An arginine on a helix, just past a short loop, was the most distinctive residue of this site on the target, a STAS/SEC14 domain-containing protein from bacteria of the candidate phyla. The binder was an antibody Fv, numbered here sequentially along each chain.

Target sequence: MAGISFFEHKGKKILYEDYSESTPAQLPGLLAEAKKIITSRPKGSVLALVNISKTKYDRAAVAAMKDFVKDNTPYIKASAIIGMEGITEVVFKGVVAFTGRKNLVVFNDEEKAKDYLAALE

Starting antibody: VH: QVQLVESGGGVVQPGRSLRLSCAASGFTFSDFGMHWVRQAPGKGLEWVAIISYDGSKKYYADSVKGRFTISRDNSKNTLHLQMNSLRAEDTAIYYCARDVFPDSDDFDDIILDVWGQGTTVTVSS VL: QSVLTQPPSVSEAPRQRVTISCSGSSSNIGKHAVNWYQQFPGKAPKLLIYYNKIRFSGVSDRFSGSKSGTSASLAISGLQSEDEAYYYCAASDSGTSPLVFGGGTKLTVL

Backbone model:
């Protein structure tokens, strides 16, 4: 279920960005919500768990993703990505390449992704 | 597990018709645009036709326009190519291919990320 | 016939580097991203590179793509015998065709 919320894992505050199964029409609204939350935080402070499993895209949604990643990068300490497979991989790699974003790691296991984020200093 | 399988190829005389089918599995077919691409013996790839996710937009190469019709049945996860008035130069392997995006046109950057193995059409003179 | 021009063949020794050129015009490569497809004999094409330089899933980092002006290039380093295949560049041609392919380049590893 798509949604943007904080949770705590091993003493660390992590932003969960759940885009799973989102439609192209839903994605710009979710990105706007996430941007508002992320840019309200100190620069370099946000730990993000990002779920892109089975997310659907059109060209407008991809354009919104590019703007979102560009605008939020100064605030992100690290991102852990889950659900990157098939079409989500093609779109995600294109967005990352366009924006030059480097502070993210991909996982196939949600608990490993949470542990990675919690272990960062 | 994402798969495209073409069928319906064969040997036909010039002026006859064939109908190609492409069965899709392992993904939500109605989320994607679809293409036909052909390859004549010993030759390169030639784009043939595109259809949008909902079938509302269709484009054809000049070499087949007026003779070929692309269509899809999203309830059956199938893509089709009706080929009428076949000519010797239509002899090729015909591939179906998935567009990453649902609604590409002739102004868009197109990425074909999944291809079938092809079905062979031979138009004997 | 082919809107995008590729050399018909290229060859190079194992472990060396080869480049495959793709020359177009302002309405295609000059305006649109270039993709590269790999095709082994008797097999279907496979997406290799998209958006000029992004490697598709499972593609070795020995493959790289680039674009400058109305030309694109595919480079293959550390050549191996399993790289022998046909390579096609592709792009949209604005207002004319959603997709045009180069004529294809046969790579031979000597």
């Amino acid at each position: 279920m798509a949604g943007i919320s904080f949770f705590e894992h091993k003493g660390k505050k992590i932003l969960y960005e759940d885009y799973s199964e989102s439609t192209p029409a839903q994605l710009p609204g979710l990105l706007a919500e996430a941007k508002k939350i992320i840019t309200s935080r100190p620069k370099g402070s946000v730990l993000a768990l990002v779920n892109i499993s089975k997310t659907k895209y059109d060209r407008a949604a991809v354009a919104a993703m590019k703007d979102f990643v560009k605008d939020n990068t100064p605030y992100i300490k690290a991102s852990a990505i889950i659900g990157m497979e098939g079409i989500t991989e093609v779109v995600f790699k294109g967005v990352v390449a366009f924006t030059g974003r480097k502070n993210l790691v991909v996982f196939n296991d949600e608990e490993k992704a949470k542990d990675y984020l919690a272990a960062l200093e | 597990q994402v798969q495209l399988v073409e069928s319906g190829g064969g040997v036909v005389q010039p002026g006859r018709s064939l109908r190609l089918s492409c069965a899709a599995s392992g993904f939500t077919f109605s989320d994607f645009g679809m293409h036909w691409v052909r390859q004549a013996p010993g030759k390169g790839l030639e784009w043939v036709a595109i259809i949008s996710y909902d079938g509302s937009k269709k484009y054809y190469a000049d070499s087949v326009k007026g003779r070929f019709t692309i269509s899809r049945d999203n309830s059956k996860n199938t893509l089709h190519l009706q080929m009428n008035s076949l000519r010797a130069e239509d002899t090729a392997i015909y591939y179906c291919a998935r567009d990453v995006f649902p609604d590409s046109d002739d102004f868009d950057d197109i990425i074909l990320d999944v291809w079938g193995q092809g079905t062979t059409v031979t138009v004997s003179s | 016939q082919s809107v995008l021009t590729q050399p018909p063949s290229v060859s190079e020794a194992p472990r060396q580097r080869v480049t495959i050129s793709c020359s177009g015009s302002s309405s295609n490569i000059g305006k649109h991203a270039v993709n590269w497809y790999q095709q082994f004999p008797g097999k279907a094409p496979k997406l290799l590179i998209y958006y000029n330089k992004i490697r598709f899933s499972g593609v070795s980092d020995r493959f790289s793509g680039s674009k400058s002006g109305t030309s694109a290039s595919l480079a293959i380093s550390g050549l191996q015998s399993e790289d022998e295949a046909y390579y096609y560049c592709a792009a949209s041609d604005s207002g004319t065709s959603p997709l045009v392919f180069g004529g294809g380049t046969k790579l031979t590893v000597l």

That arginine, Arg59, initially met the antibody's CDR-H3 loop, while the target's hydrophobic Ile87 and Val90 lay against heavy-chain and light-chain residues. All structures and binding effects were computed, and none was tested experimentally. Each design was made from the best so far, the baseline, and compared with it.

## Design 1

Were the antibody to take on heavy-chain aspartate 108 to phenylalanine and light-chain phenylalanine 56 to proline, the predicted result would be a large loss of binding. Asp108 had formed a salt bridge with the target's Arg59, and Phe56 had rested on its Val90. No reliable complex emerged, and neither mutation could be blamed alone.

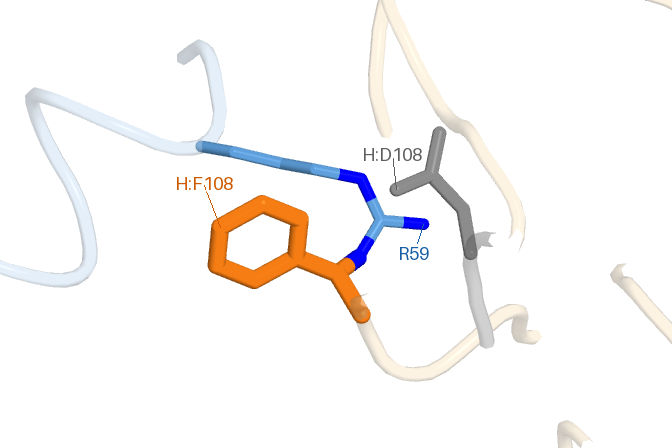
Heavy-chain aspartate 108 to phenylalanine near Arg59, with the old side chain gray, the new one orange and target residues blue. The close-ups each come from a single predicted structure, whose polar contacts are dashed; a bond that most other predictions lack is treated as absent in the text.

## Design 2

Following heavy-chain isoleucine 110 to histidine, predicted binding was sharply reduced. Ile110 had no consistent target contact, yet the mutant could not be placed with confidence. The contacts offered no explanation, though the hydrophobic side chain may have supported CDR-H3.

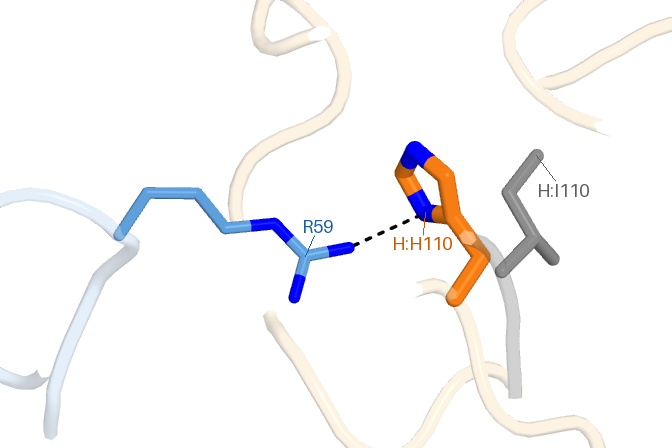
Heavy-chain isoleucine 110 to histidine, with the target's Arg59.

## Design 3

Once light-chain phenylalanine 56 to leucine was adopted, the antibody was predicted to bind more tightly. The ring had packed against the target's Val90, whereas leucine only grazed Glu89, Val90 and Lys93. Light-chain Arg55 gained a backbone hydrogen bond to Lys93, although light-chain Tyr51 left the target's Gly94 and Ile54 left its Lys93. The smaller side chain perhaps let CDR-L2 settle differently. This became the baseline.

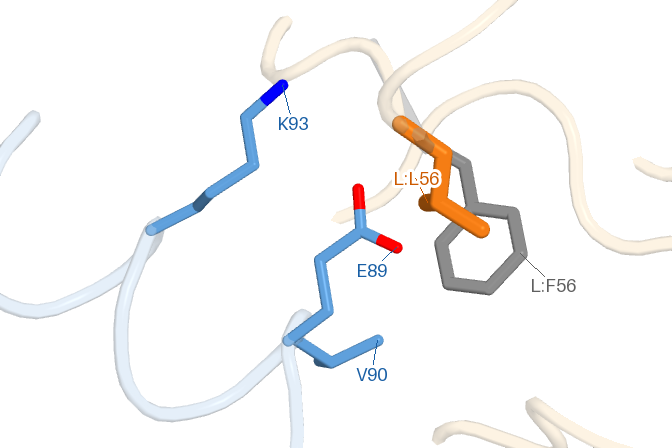
Light-chain phenylalanine 56 to leucine by the target's Glu89, Val90 and Lys93, with the old binder laid onto the new pose.

## Design 4

With heavy-chain valine 100 to proline, the expected result was a large loss of binding. Valine had packed against the target's Val90, and the mutant gave no trustworthy pose. Proline restricts the backbone and removes its amide hydrogen, which may have distorted CDR-H3.

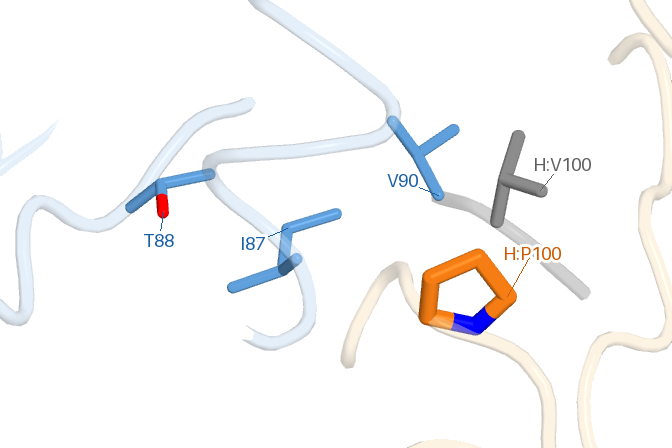
Heavy-chain valine 100 to proline, with the target's Ile87, Thr88 and Val90.

## Design 5

Following heavy-chain phenylalanine 32 to leucine and light-chain isoleucine 54 to valine, predicted binding was enhanced. Position 32 traded the target's Thr88 for Ile87, a good hydrophobic partner for leucine, and position 54 traded Ala97 for Lys93. Heavy-chain Phe101 also reached the target's Val91, and light-chain Tyr51 regained Gly94. The smaller pair may have fitted more closely, though their contributions could not be separated. Both entered the baseline.

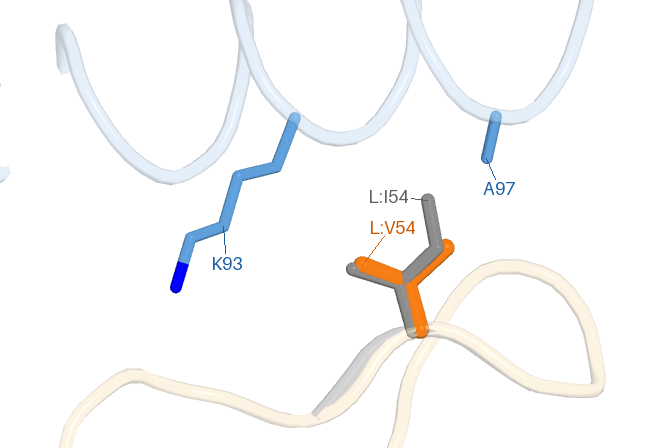
Light-chain isoleucine 54 to valine by the target's Lys93 and Ala97, with the old binder laid onto the new pose.

## Design 6

Carrying heavy-chain serine 104 to asparagine and light-chain tyrosine 51 to phenylalanine, the antibody was predicted to bind more loosely. Asparagine kept the hydrogen bond to the target's Arg59, and phenylalanine stayed on Gly94. Light-chain Ser57 lost its hydrogen bond to the target's Glu89 while heavy-chain Asp108 gained one to Arg59, an exchange that did not clearly explain the decline.

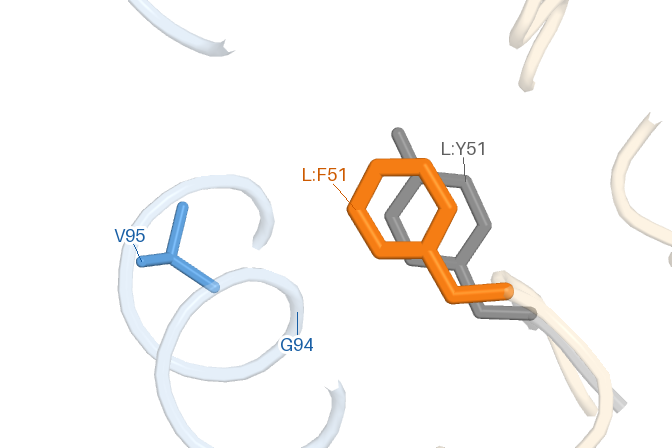
Light-chain tyrosine 51 to phenylalanine, with the target's Gly94 and Val95.

## Design 7

Were heavy-chain aspartate 108 to glycine introduced, the predicted result would be a loss of binding. The packing and salt bridge with the target's Arg59 disappeared, and a new backbone hydrogen bond from heavy-chain Asp103 to that arginine apparently could not compensate. The charge probably mattered, though glycine may also have loosened the loop.

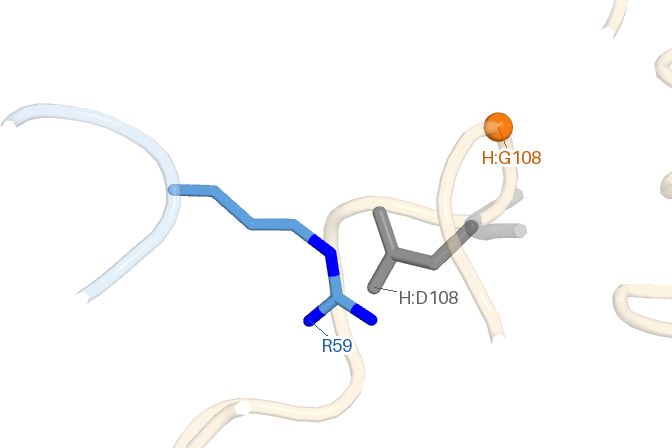
Heavy-chain aspartate 108 to glycine, with the target's Arg59.

## Design 8

After heavy-chain aspartate 108 to asparagine and light-chain tyrosine 51 to histidine, modelled binding was greatly reduced. Neutral asparagine replaced the salt bridge to the target's Arg59 with a backbone hydrogen bond, while histidine stayed on Gly94. Heavy-chain Ser104 and light-chain Ser57 lost their hydrogen bonds to the target. New contacts elsewhere in CDR-H3 seemingly fell short of offsetting these polar losses.

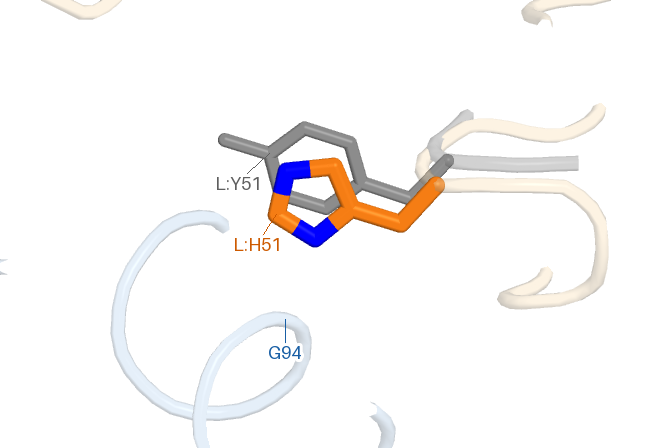
Light-chain tyrosine 51 to histidine, with the target's Gly94.

## Design 9

Once heavy-chain arginine 98 to tryptophan was adopted, the antibody was expected to bind far more loosely. Both side chains packed against the target's Ile87, but heavy-chain Ser104 and Asp108 now let go of Arg59, even as heavy-chain Asp109 gained a salt bridge with the target's Lys66. A bulky ring at the base of CDR-H3 may have reshaped the loop.

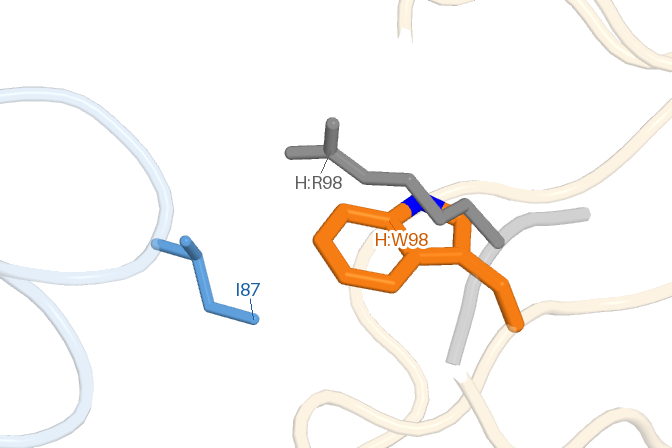
Heavy-chain arginine 98 to tryptophan, with the target's Ile87.

## Design 10

With heavy-chain phenylalanine 101 to histidine, heavy-chain aspartate 113 to asparagine and light-chain valine 54 to glycine, the predicted result was a severe loss of binding. No credible complex was found. Phe101 had lain against the target's Asp58, Arg59, Val62 and Val91, Asp113 had brushed Ile87 and Val90, and Val54 had touched Lys93. A more polar ring at 101 was a plausible cause, but was never tested alone.

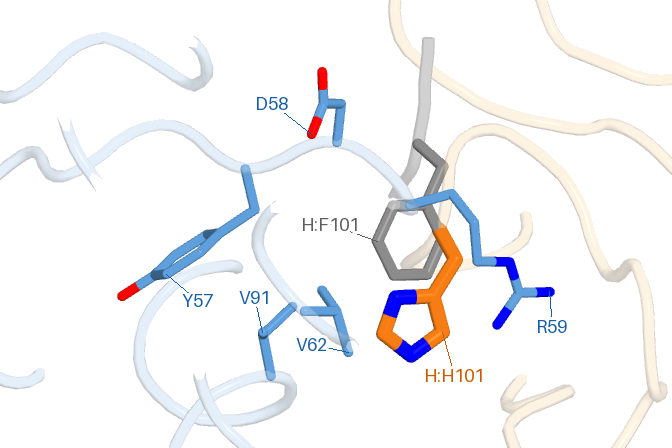
Heavy-chain phenylalanine 101 to histidine, with the target's Tyr57, Asp58, Arg59, Val62 and Val91.

## Design 11

Following heavy-chain arginine 98 to proline and light-chain arginine 55 to glutamine, predicted binding was much reduced. Position 98 left the target's Ile87, and position 55 lost its faint contact with Lys93. Heavy-chain Ser104 and Asp108 released the target's Arg59, which paired with heavy-chain Asp99 instead. As with tryptophan, replacing Arg98 may have disturbed the loop.

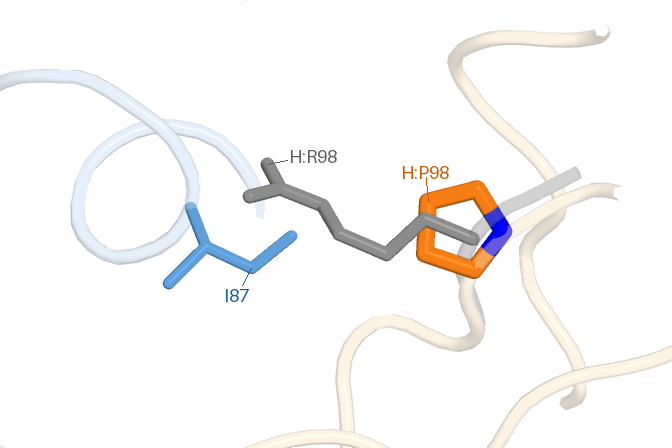
Heavy-chain arginine 98 to proline, with the target's Ile87.

## Design 12

Given heavy-chain proline 102 to alanine and aspartate 108 to glycine, the antibody was predicted to bind more loosely. Proline had packed against the target's Asp58, whereas alanine made a backbone-to-backbone hydrogen bond with Tyr57. Heavy-chain Asp99 took over the salt bridge to Arg59, and heavy-chain Ser104 lost its hydrogen bond there. Since Gly108 had been unfavorable alone, alanine was not necessarily at fault.

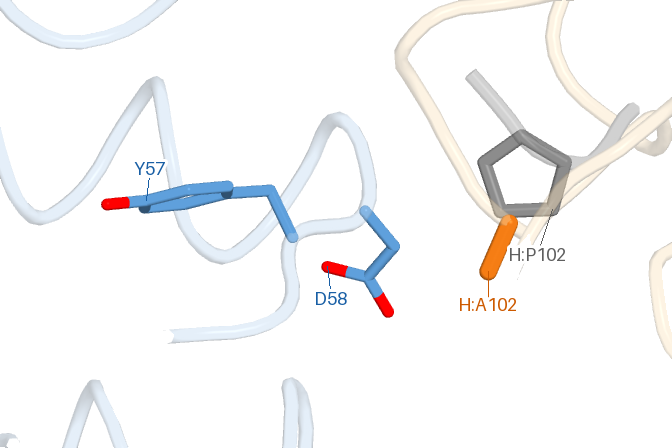
Heavy-chain proline 102 to alanine, with the target's Tyr57 and Asp58.

## Design 13

Were the antibody to take on heavy-chain aspartate 113 to methionine, a loss of binding would be expected. Methionine packed against the target's Val90, which aspartate had only skimmed, but heavy-chain Val100 came off Ile87 and Ser104 off Arg59. Aspartate here often pairs with the arginine at the base of CDR-H3, so its value may have been structural.

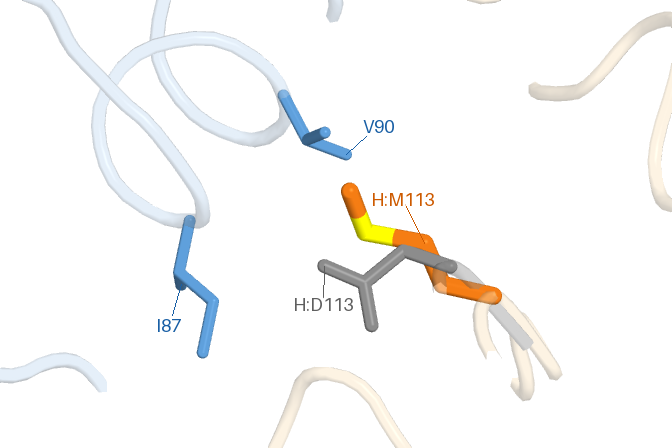
Heavy-chain aspartate 113 to methionine, with the target's Ile87 and Val90.

## Design 14

Following heavy-chain leucine 32 to phenylalanine, light-chain valine 54 to isoleucine and light-chain serine 94 to aspartate, predicted binding was sharply reduced. Phe32 still met the target's Ile87, Ile54 touched Ala97 as well as Lys93, and position 94 had no lasting contact either way. The contacts did not explain the drop, although undoing both mutations of design 5 was consistent with a preference for the smaller pair.

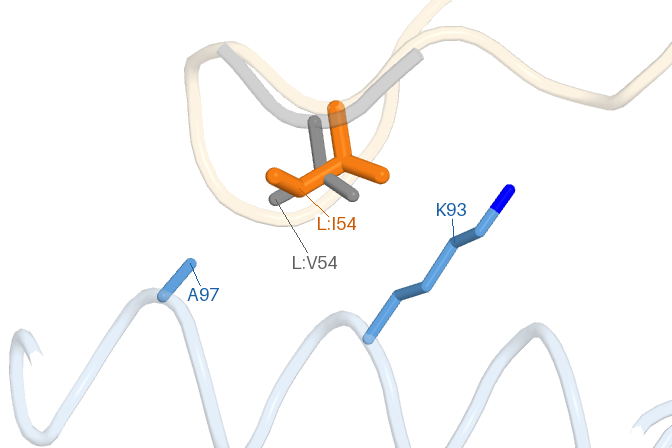
Light-chain valine 54 to isoleucine, with the target's Lys93 and Ala97.

## Design 15

Once heavy-chain arginine 98 to tryptophan and aspartate 108 to tyrosine were adopted, the modelled antibody bound far more loosely. Tryptophan kept the contact with the target's Ile87, but tyrosine merely brushed Arg59, leaving the salt bridge to heavy-chain Asp99. Trp98 had fared very poorly alone and could have accounted for the decline.

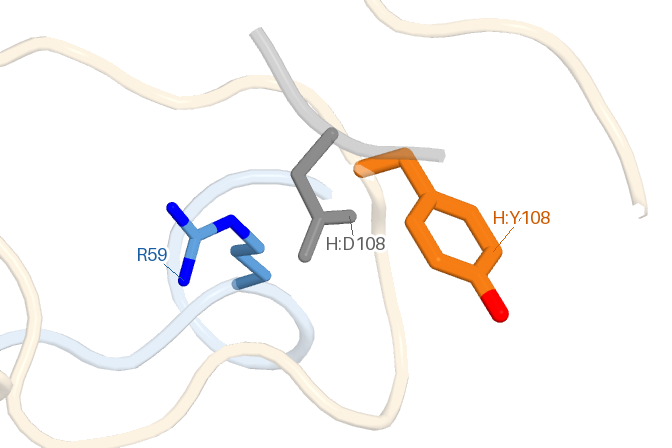
Heavy-chain aspartate 108 to tyrosine, with the target's Arg59.

## Design 16

With heavy-chain proline 102 to threonine, serine 104 to alanine and aspartate 105 to serine, the predicted result was an improvement in binding. In place of proline's packing on the target's Asp58, threonine hydrogen-bonded to the backbone of Tyr57 through both its own backbone and its hydroxyl. Position 104 lost its bond to Arg59, and 105 remained without steady contact.

The salt bridge to Arg59 passed from heavy-chain Asp108 to Asp99, while heavy-chain Phe101 gained the target's Tyr57 and Asp103 its Asp58. Light-chain Ser57 lost its bond to Glu89. Threonine's hydroxyl offered an attractive explanation, but no variant isolated it. All three mutations were kept.

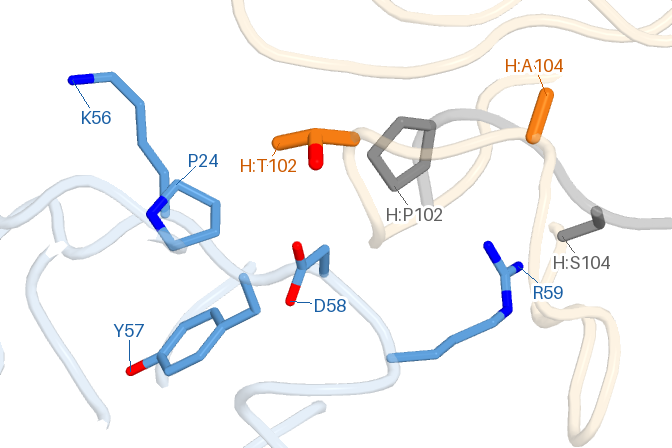
Heavy-chain proline 102 to threonine and serine 104 to alanine, with the target's Pro24, Lys56, Tyr57, Asp58 and Arg59.

## What the target wanted

Design 16, which also carried the mutations of designs 3 and 5, was the best overall. Its interface was modelled confidently, and its predicted binding far exceeded that of the starting antibody.

Final antibody: VH: QVQLVESGGGVVQPGRSLRLSCAASGFTFSDLGMHWVRQAPGKGLEWVAIISYDGSKKYYADSVKGRFTISRDNSKNTLHLQMNSLRAEDTAIYYCARDVFTDASDFDDIILDVWGQGTTVTVSS VL: QSVLTQPPSVSEAPRQRVTISCSGSSSNIGKHAVNWYQQFPGKAPKLLIYYNKVRLSGVSDRFSGSKSGTSASLAISGLQSEDEAYYYCAASDSGTSPLVFGGGTKLTVL

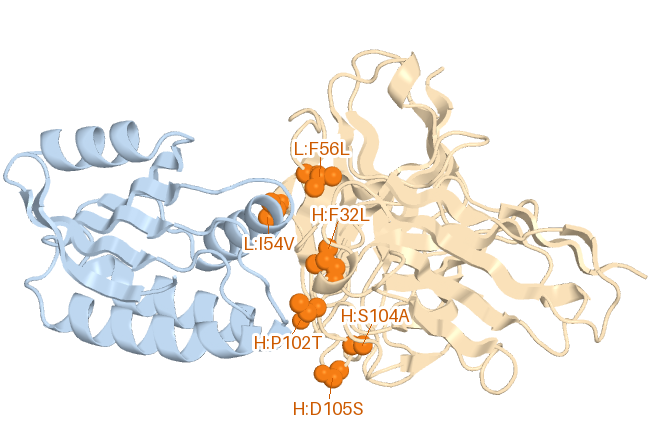
The final complex, with the target pale blue, the binder pale orange and side chains that differ from the start as orange spheres.

The predictions favored acidic side chains and backbone hydrogen bonds around the target's Arg59, supplied in the end by heavy-chain Asp99, Asp103, Asp106 and Asp109. A salt bridge alone was not enough, since Asp99 also formed one in weaker designs. Alongside, they favored an aromatic ring at heavy-chain 101, reaching Val62 and Val91, and a small hydrogen-bonding residue at 102 against the backbone of Tyr57.

Along the target's stretch from Ile87 to Gly94, the models preferred modest aliphatic residues: heavy-chain Leu32 and Val100, and light-chain Val54 and Leu56. Light-chain Tyr50 and Tyr51 covered Val90 and Gly94.

The predictions argued against proline at heavy-chain 100 and against replacing heavy-chain Arg98, Asp108, Ile110 or Asp113, at least with the residues tried. Some of these hardly touched the target, which suggested that the shape of CDR-H3 mattered along with its contacts.